Biochemist: What is the target, and where does the binder sit on it?

Structural biologist: It is a MarR family transcriptional regulator from Pseudomonadota, possibly just one domain of it. The site spans several helices and a short loop. Nothing here is measured: the structures and all changes in binding are a model's predictions.

Biochemist: The target sequence is: MTDEPDQSIEVIAKDLTTAISRVLRRLRTEANPTELALSQMGVLSRLEQSGPLNTADLARAELMKPQSMGVILGSLEREGLVERQPHPTDRRQILFALTEAGAAVRTKHRAMKRDWLVGALAKLDPAQREALVAAIPVIRQVGDS

The starting design, a minibinder of 63 residues, is: SNLTIEEKKQTLLALFAFSVPEKREKGAKNGFSPEETEEIIKHQGEKLESMTDKEYQNLWDFL

Backbone model:
């Protein structure tokens, strides 16, 4: 019979958070086909997912101040990865949208992330892979609480 | 082996929950108060929880 002390749950929580955070960090940093800063890639990703957004909404979504987001958007516009569009009902608002080139960067970034993860998983032995596969539903359930 | 939309929702919610520590760090680095950062995180979580199946599928496809 196993008697598990309280600190084993705390240890599991810390280890899980650390391990997941490290994988997520590697995904963000290892797959950068254009050597864009992480903040720039985050903006492209947000526009890909949400469609055109104004500076204020982008800044809030990325936990950045509007001035900082304006600098990022200016850089992306100069590189041809985003473009300005008038707001459909409020001419005072300017929306930023992903260009075809920006979408291509995102597609390549996703492919490189997937390739990195596949390669990392391929280095695991069969027992390690089996353990990871078994953990996925549990991790999913934790997130559902 | 194909994930259901409910399984995709649960996975996306879990990924959001595990991203919270980094969001707190980013808010602090960028001059947001802890209260402002928590409000933004709470809003993002509520939005994610309220998404339609179509919106979840779209988010999953761009993951």
């Amino acid at each position: 019979m196993t008697d598990e002390p309280d600190q084993s749950i705390e240890v599991i929580a810390k280890d899980l958070t650390t391990a997941i955070s490290r994988v997520l960090r590697r995904l963000r940093t290892e797959a950068n086909p254009t050597e864009l800063a992480l903040s720039q890639m985050g903006v492209l990703s947000r526009l890909e997912q949400s469609g055109p957004l104004n500076t204020a909404d982008l800044a809030r979504a990325e936990l950045m101040k509007p001035q900082s987001m304006g600098v990022i958007l200016g850089s992306l516009e100069r590189e041809g990865l985003v473009e300005r569009q008038p707001h459909p009902t409020d001419r005072r608002q300017i929306l930023f949208a992903l260009t075809e080139a920006g979408a291509a960067v995102r597609t390549k970034h996703r492919a490189m992330k997937r390739d990195w993860l596949v390669g990392a998983l391929a280095k695991l032995d069969p027992a390690q892979r089996e353990a990871l596969v078994a953990a996925i539903p549990v991790i999913r359930q934790v997130g559902d609480s | 082996s194909n994930l259901t939309i409910e399984e995709k929702k649960q996975t996306l919610l879990a990924l959001f929950a595990f991203s919270v520590p980094e969001k707190r760090e980013k808010g602090a680095k960028n001059g947001f108060s802890p209260e402002e950062t928590e409000e933004i995180i709470k809003h993002q979580g509520e939005k994610l929880e309220s998404m339609t199946d179509k919106e979840y599928q779209n988010l999953w496809d761009f993951l």

What does Ile40→Arg do in the binder's second helix?

Structural biologist: Predicted binding is greatly reduced. Ile40 rests against the target's Arg60 and Leu63, and the mutant has no reliable placement. Arginine probably spoils a hydrophobic contact while bringing a positive charge close to Arg60.

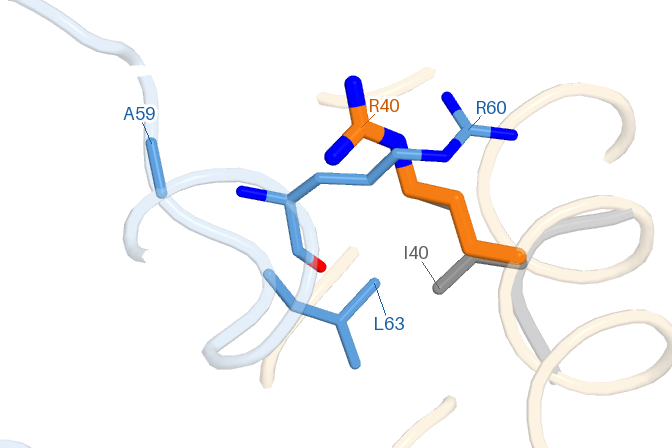
Ile40→Arg overlaid on the earlier pose near target Ala59, Arg60 and Leu63, with the old side chain gray, the new one orange and target residues blue. Dashes in these pictures mark polar contacts in a single prediction; the text goes by what most predictions agree on, which may be fewer bonds.

Biochemist: What about Phe32→Tyr, in the loop after the binder's first helix?

Structural biologist: Predicted binding is essentially unchanged. Either ring lies against target Leu63 and Met64. Tyrosine adds hydrogen bonds to the backbone of target Ala59 and Met64, but these may only repay the cost of taking its hydroxyl out of water. The start remains the working design.

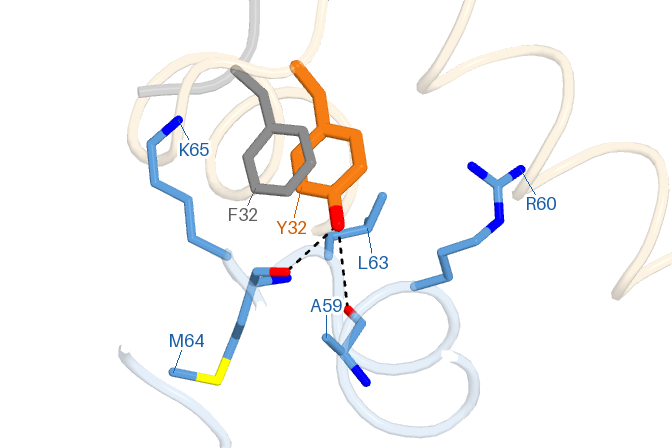
Phe32→Tyr beside target Ala59, Arg60, Leu63, Met64 and Lys65.

Biochemist: And Phe18→Ala/Lys26→Tyr, both in the first helix?

Structural biologist: Together they leave predicted binding sharply reduced. Phe18 meets the target's hydrophobic Leu16, Ile20 and Ile139, while Lys26 forms a salt bridge with target Glu62. Losing the ring or the charge could explain why the mutant has no dependable pose, but the pair cannot tell us which.

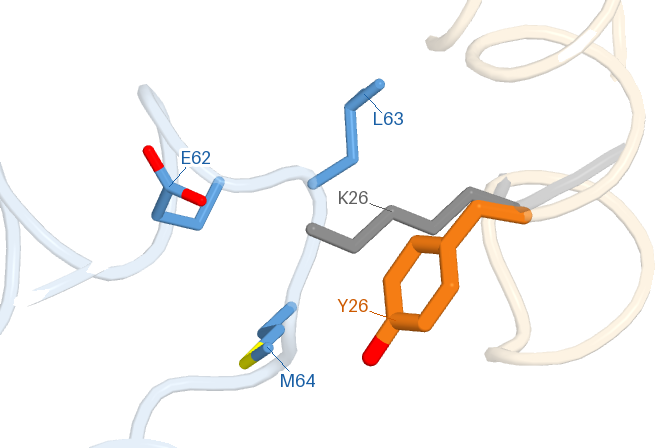
Lys26→Tyr on the earlier pose, with target Glu62, Leu63 and Met64.

Biochemist: How does Ile40→Ala fare?

Structural biologist: Predicted binding is much reduced, and the mutant's position is uncertain. Alanine is probably too short to reach target Arg60 and Leu63 as isoleucine does. Taken with the arginine mutant, this suggests that the position needs nonpolar bulk, and that avoiding charge is not enough.

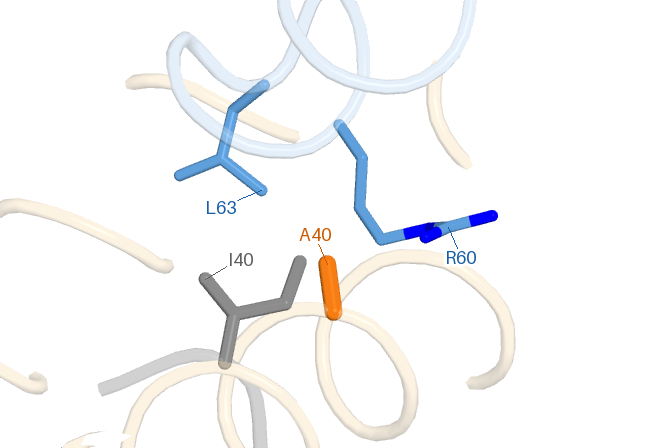
Ile40→Ala next to target Arg60 and Leu63.

Biochemist: Back in the first helix, what happens with Lys23→Ile?

Structural biologist: That swap strongly reduces predicted binding. Lys23 lies against target Leu63, and no trustworthy pose emerges with isoleucine. A hydrophobic residue might seem to suit a leucine neighbour, so the contacts offer little explanation. Perhaps lysine's long, flexible chain fits where a branched one cannot.

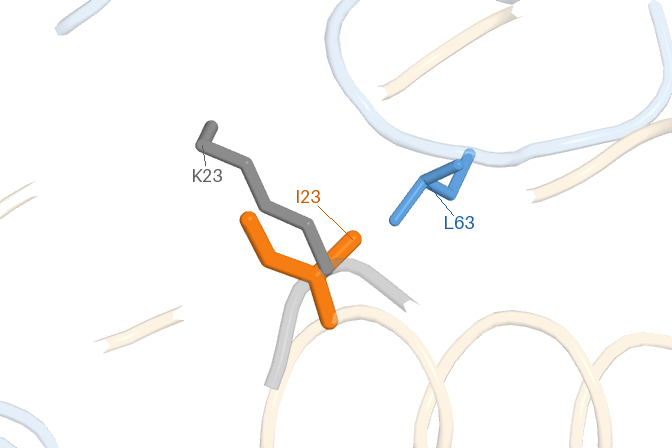
Lys23→Ile alongside target Leu63.

Biochemist: What does Leu59→Ser do in the third helix?

Structural biologist: Predicted binding is reduced, though less severely than in the earlier losses. Leu59 leans on target Gln49, and the mutant cannot be placed reliably. A small polar serine presumably covers less of that surface, and it may also weaken the helix.

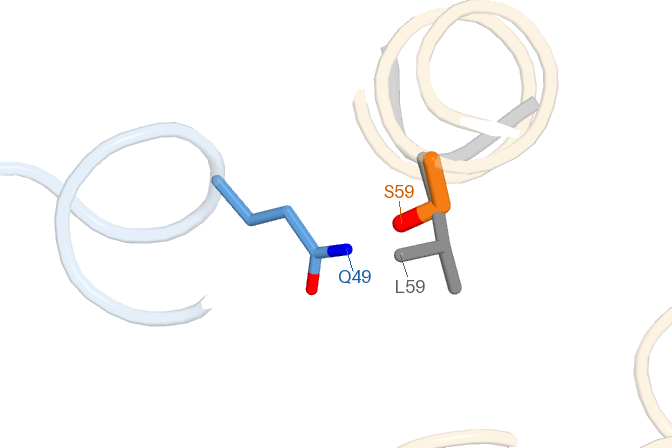
Leu59→Ser overlaid on the earlier pose beside target Gln49.

Biochemist: And Lys26→His on its own?

Structural biologist: It reduces predicted binding by a wide margin. Besides its salt bridge to target Glu62, Lys26 hydrogen-bonds to that residue's backbone and lies along target Glu62, Leu63 and Met64. The mutant's contacts are uncertain, but histidine, shorter and mostly neutral, probably lacks both the reach and the charge.

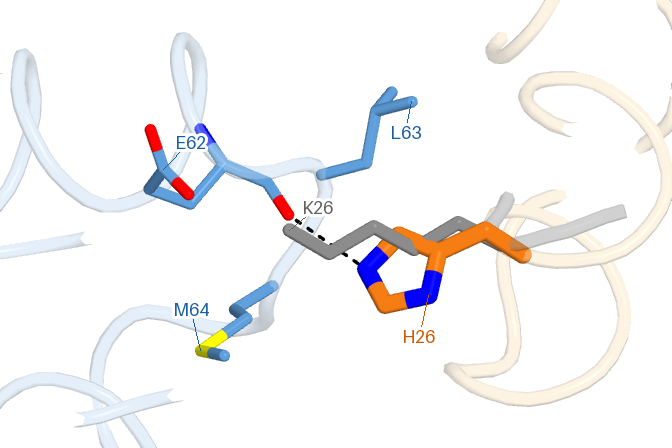
Lys26→His with target Glu62, Leu63 and Met64.

Biochemist: What comes of Glu22→Gln/Gly31→Trp?

Structural biologist: Predicted binding is heavily reduced, with no clear bound arrangement. Glu22, in the first helix, makes a salt bridge with target Arg28, which neutral glutamine cannot do. Gly31, in the following loop, only grazes target Lys65, and tryptophan might distort that loop. Either swap could be responsible.

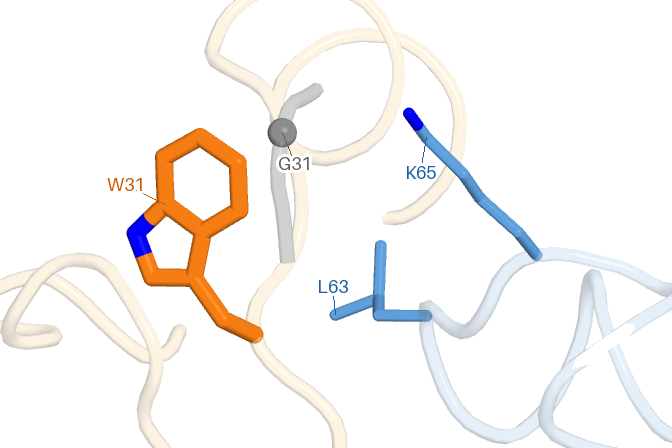
Gly31→Trp on the earlier pose, near target Leu63 and Lys65.

Biochemist: How about Phe62→Ile, in the third helix?

Structural biologist: Predicted binding is improved, and this mutant becomes the working design. Phe62 sits against target Glu48 and Arg110. Isoleucine keeps the Glu48 contact, reaches target Gln49 and hydrogen-bonds to Arg110 through its own backbone. The smaller side chain may let this end of the helix settle more snugly. Elsewhere, binder Phe32 gains contact with target Lys65, while binder Thr11 loses its hydrogen bond to target Arg140.

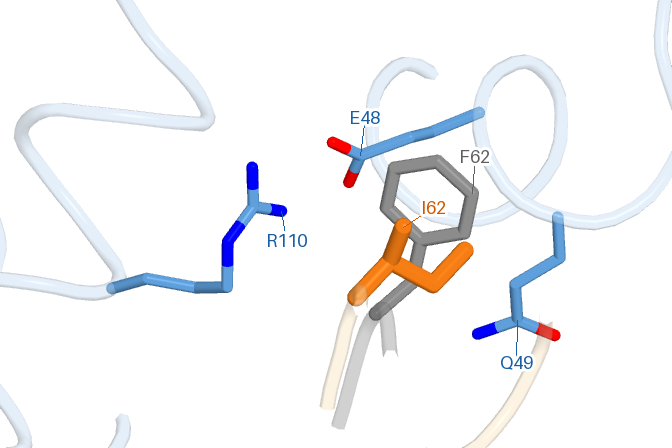
Phe62→Ile among target Glu48, Gln49 and Arg110.

Biochemist: What does Phe32→Asp do to that design?

Structural biologist: Predicted binding is greatly reduced. The ring covers Leu63, Met64 and Lys65 in the target's loop, and the mutant has no convincing pose. Since tyrosine is tolerated here, the likely problem is trading a broad aromatic surface for a small charged group beside hydrophobic residues.

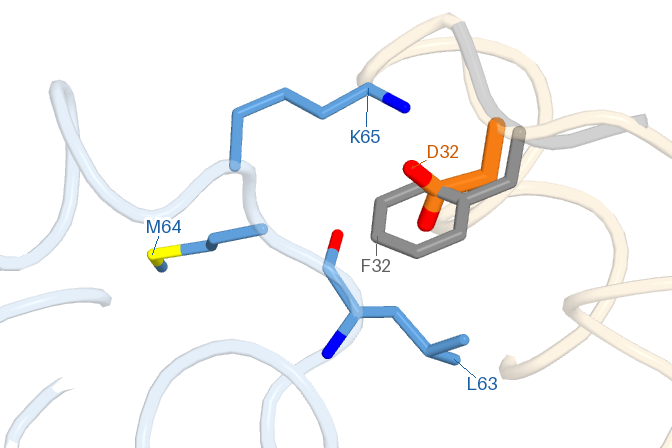
Phe32→Asp overlaid on the earlier pose, with target Leu63, Met64 and Lys65.

Biochemist: And Lys26→Asn?

Structural biologist: This leaves predicted binding far reduced and the pose unresolved. Asparagine can form hydrogen bonds, but it is short and cannot replace lysine's salt bridge with target Glu62. Like histidine, it points to a need for a long, positively charged side chain.

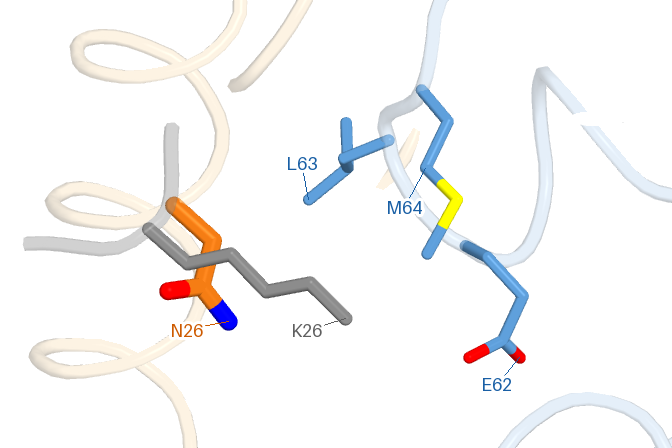
Lys26→Asn beside target Glu62, Leu63 and Met64.

Biochemist: What is the effect of Gly31→Asn?

Structural biologist: Predicted binding is sharply reduced, and the mutant's placement is unreliable. Glycine's faint contact with target Lys65 does not explain that. The binder's loop may need a backbone turn or a tight fit that glycine allows, which would also agree with the tryptophan-containing mutant.

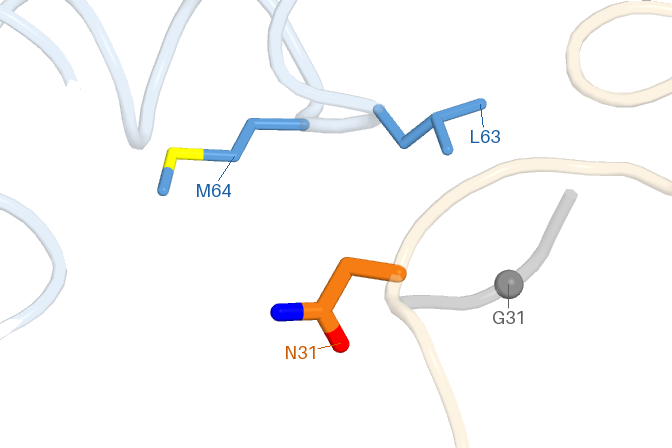
Gly31→Asn on the earlier pose, near target Leu63 and Met64.

Biochemist: Next door, at the end of the first helix, what about Asn30→Ile?

Structural biologist: The swap greatly reduces predicted binding. Asn30 hydrogen-bonds to the backbone of target Leu63, which an isoleucine side chain cannot do. There is no dependable pose to inspect, but that bond plausibly helps align the binder with the target's loop.

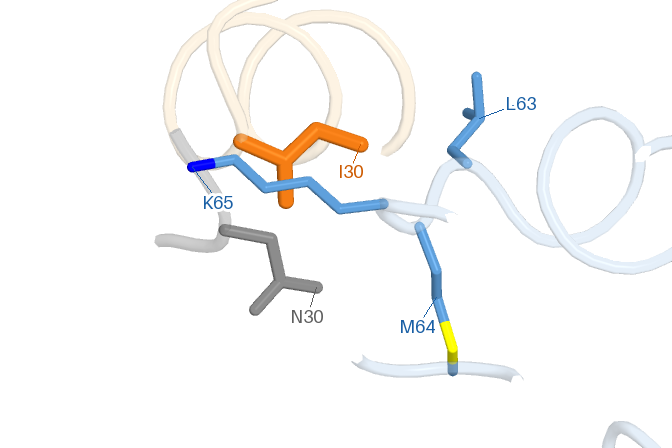
Asn30→Ile with target Leu63, Met64 and Lys65.

Biochemist: The binder has its own Leu63, at its C-terminus. What does Leu63→Gln do?

Structural biologist: It improves predicted binding, so Gln63 joins Ile62 in the working design. The leucine's backbone hydrogen-bonds to target Lys113, whereas glutamine merely brushes target Arg110 and Lys113. Those contacts do not account for the gain. A polar residue may simply suit a chain end near charged neighbours.

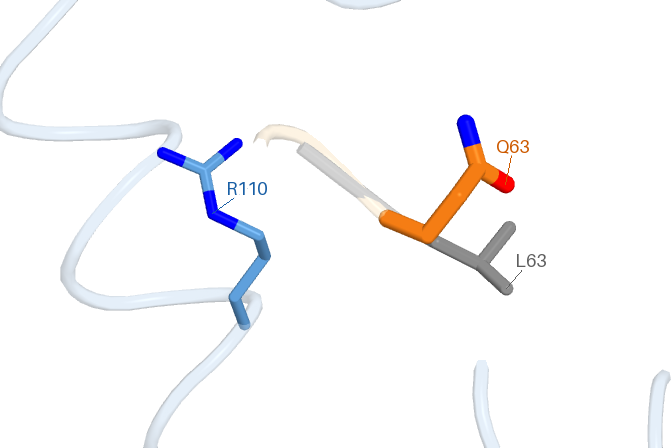
Binder Leu63→Gln near target Arg110.

Biochemist: With that in place, how does Phe32→Asp behave?

Structural biologist: Predicted binding is again strongly reduced. Here Phe32 rests on target Leu63 and Met64, and with aspartate the pose is once more uncertain. The change at the binder's tail evidently does not make up for losing the ring.

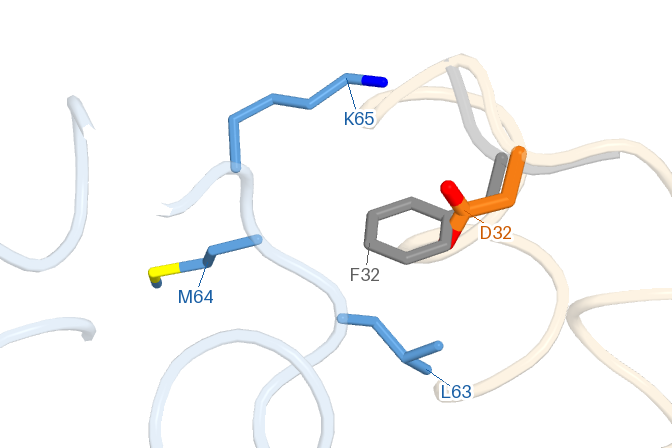
Phe32→Asp laid over the earlier pose beside target Leu63, Met64 and Lys65.

Biochemist: What about Leu13→Lys/Ile62→Met?

Structural biologist: Predicted binding is improved, and both swaps enter the working design. Position 13, in the first helix, makes no lasting target contact as either residue. Met62 keeps isoleucine's contacts with target Glu48 and Gln49 and the backbone hydrogen bond to target Arg110. Lysine might suit the binder's surface, or flexible methionine might fit more comfortably, but the contacts show no clear cause and neither swap can take the credit alone.

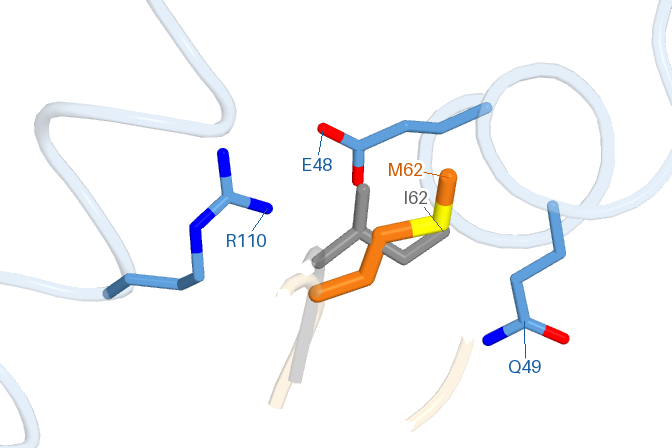
Ile62→Met among target Glu48, Gln49 and Arg110.

Biochemist: And Thr37→Lys/Met62→His?

Structural biologist: With that pair, predicted binding is severely reduced and no reliable pose remains. Thr37, in the second helix, just skims target Leu63, so lysine could crowd that region. Histidine could instead upset the fit that Met62 has against target Glu48 and Gln49. The effects cannot be separated, and neither swap is kept.

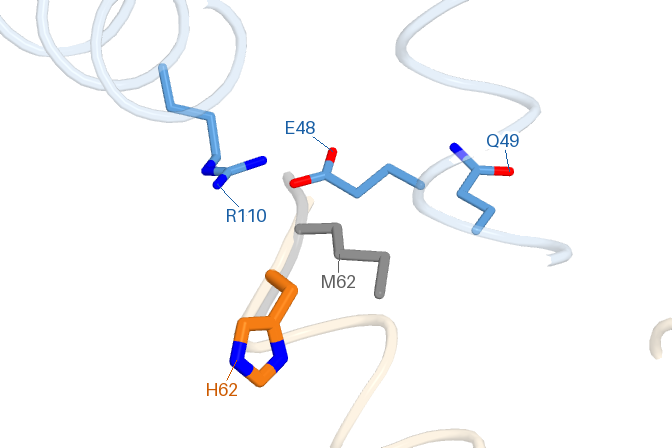
Met62→His on the earlier pose, with target Glu48, Gln49 and Arg110.

Biochemist: Which design ranks highest overall?

Structural biologist: The one carrying Leu13→Lys/Phe62→Met/Leu63→Gln. Its predicted binding is greatly improved over the start, and its interface is modelled with confidence. Its sequence is: SNLTIEEKKQTLKALFAFSVPEKREKGAKNGFSPEETEEIIKHQGEKLESMTDKEYQNLWDMQ

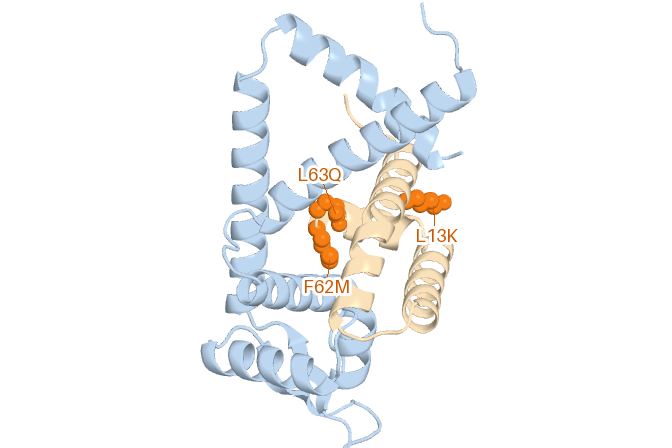
The whole final complex, with the target pale blue, the binder pale orange and the side chains that differ from the start as orange spheres.

Biochemist: So what does this target want from a binder?

Structural biologist: The predictions favor a close fit around the target's stretch from Arg60 to Lys65. On the binder, that means an aromatic ring at 32, nonpolar bulk at 40, lysine at 23 against target Leu63, lysine at 26 to pair with target Glu62, and asparagine at 30 to bond with the target's backbone. Glycine is preferred at 31, perhaps for the loop's shape.

Against target Glu48 and Gln49, they favor leucine at binder position 59 and an aliphatic side chain such as isoleucine or methionine at 62, followed by a polar glutamine. Binder Phe18 against target Ile20, and binder Glu22 facing target Arg25 and Arg28, also look worth keeping, although they are changed only in paired swaps, as is position 13.

The predictions argue against shrinking the hydrophobic contacts at 32, 40 and 59, putting charge at 32 or 40, and replacing the polar residues at 23 and 30 with isoleucine. They also disfavor a shorter, neutral residue at 26, where reach and positive charge both appear to matter.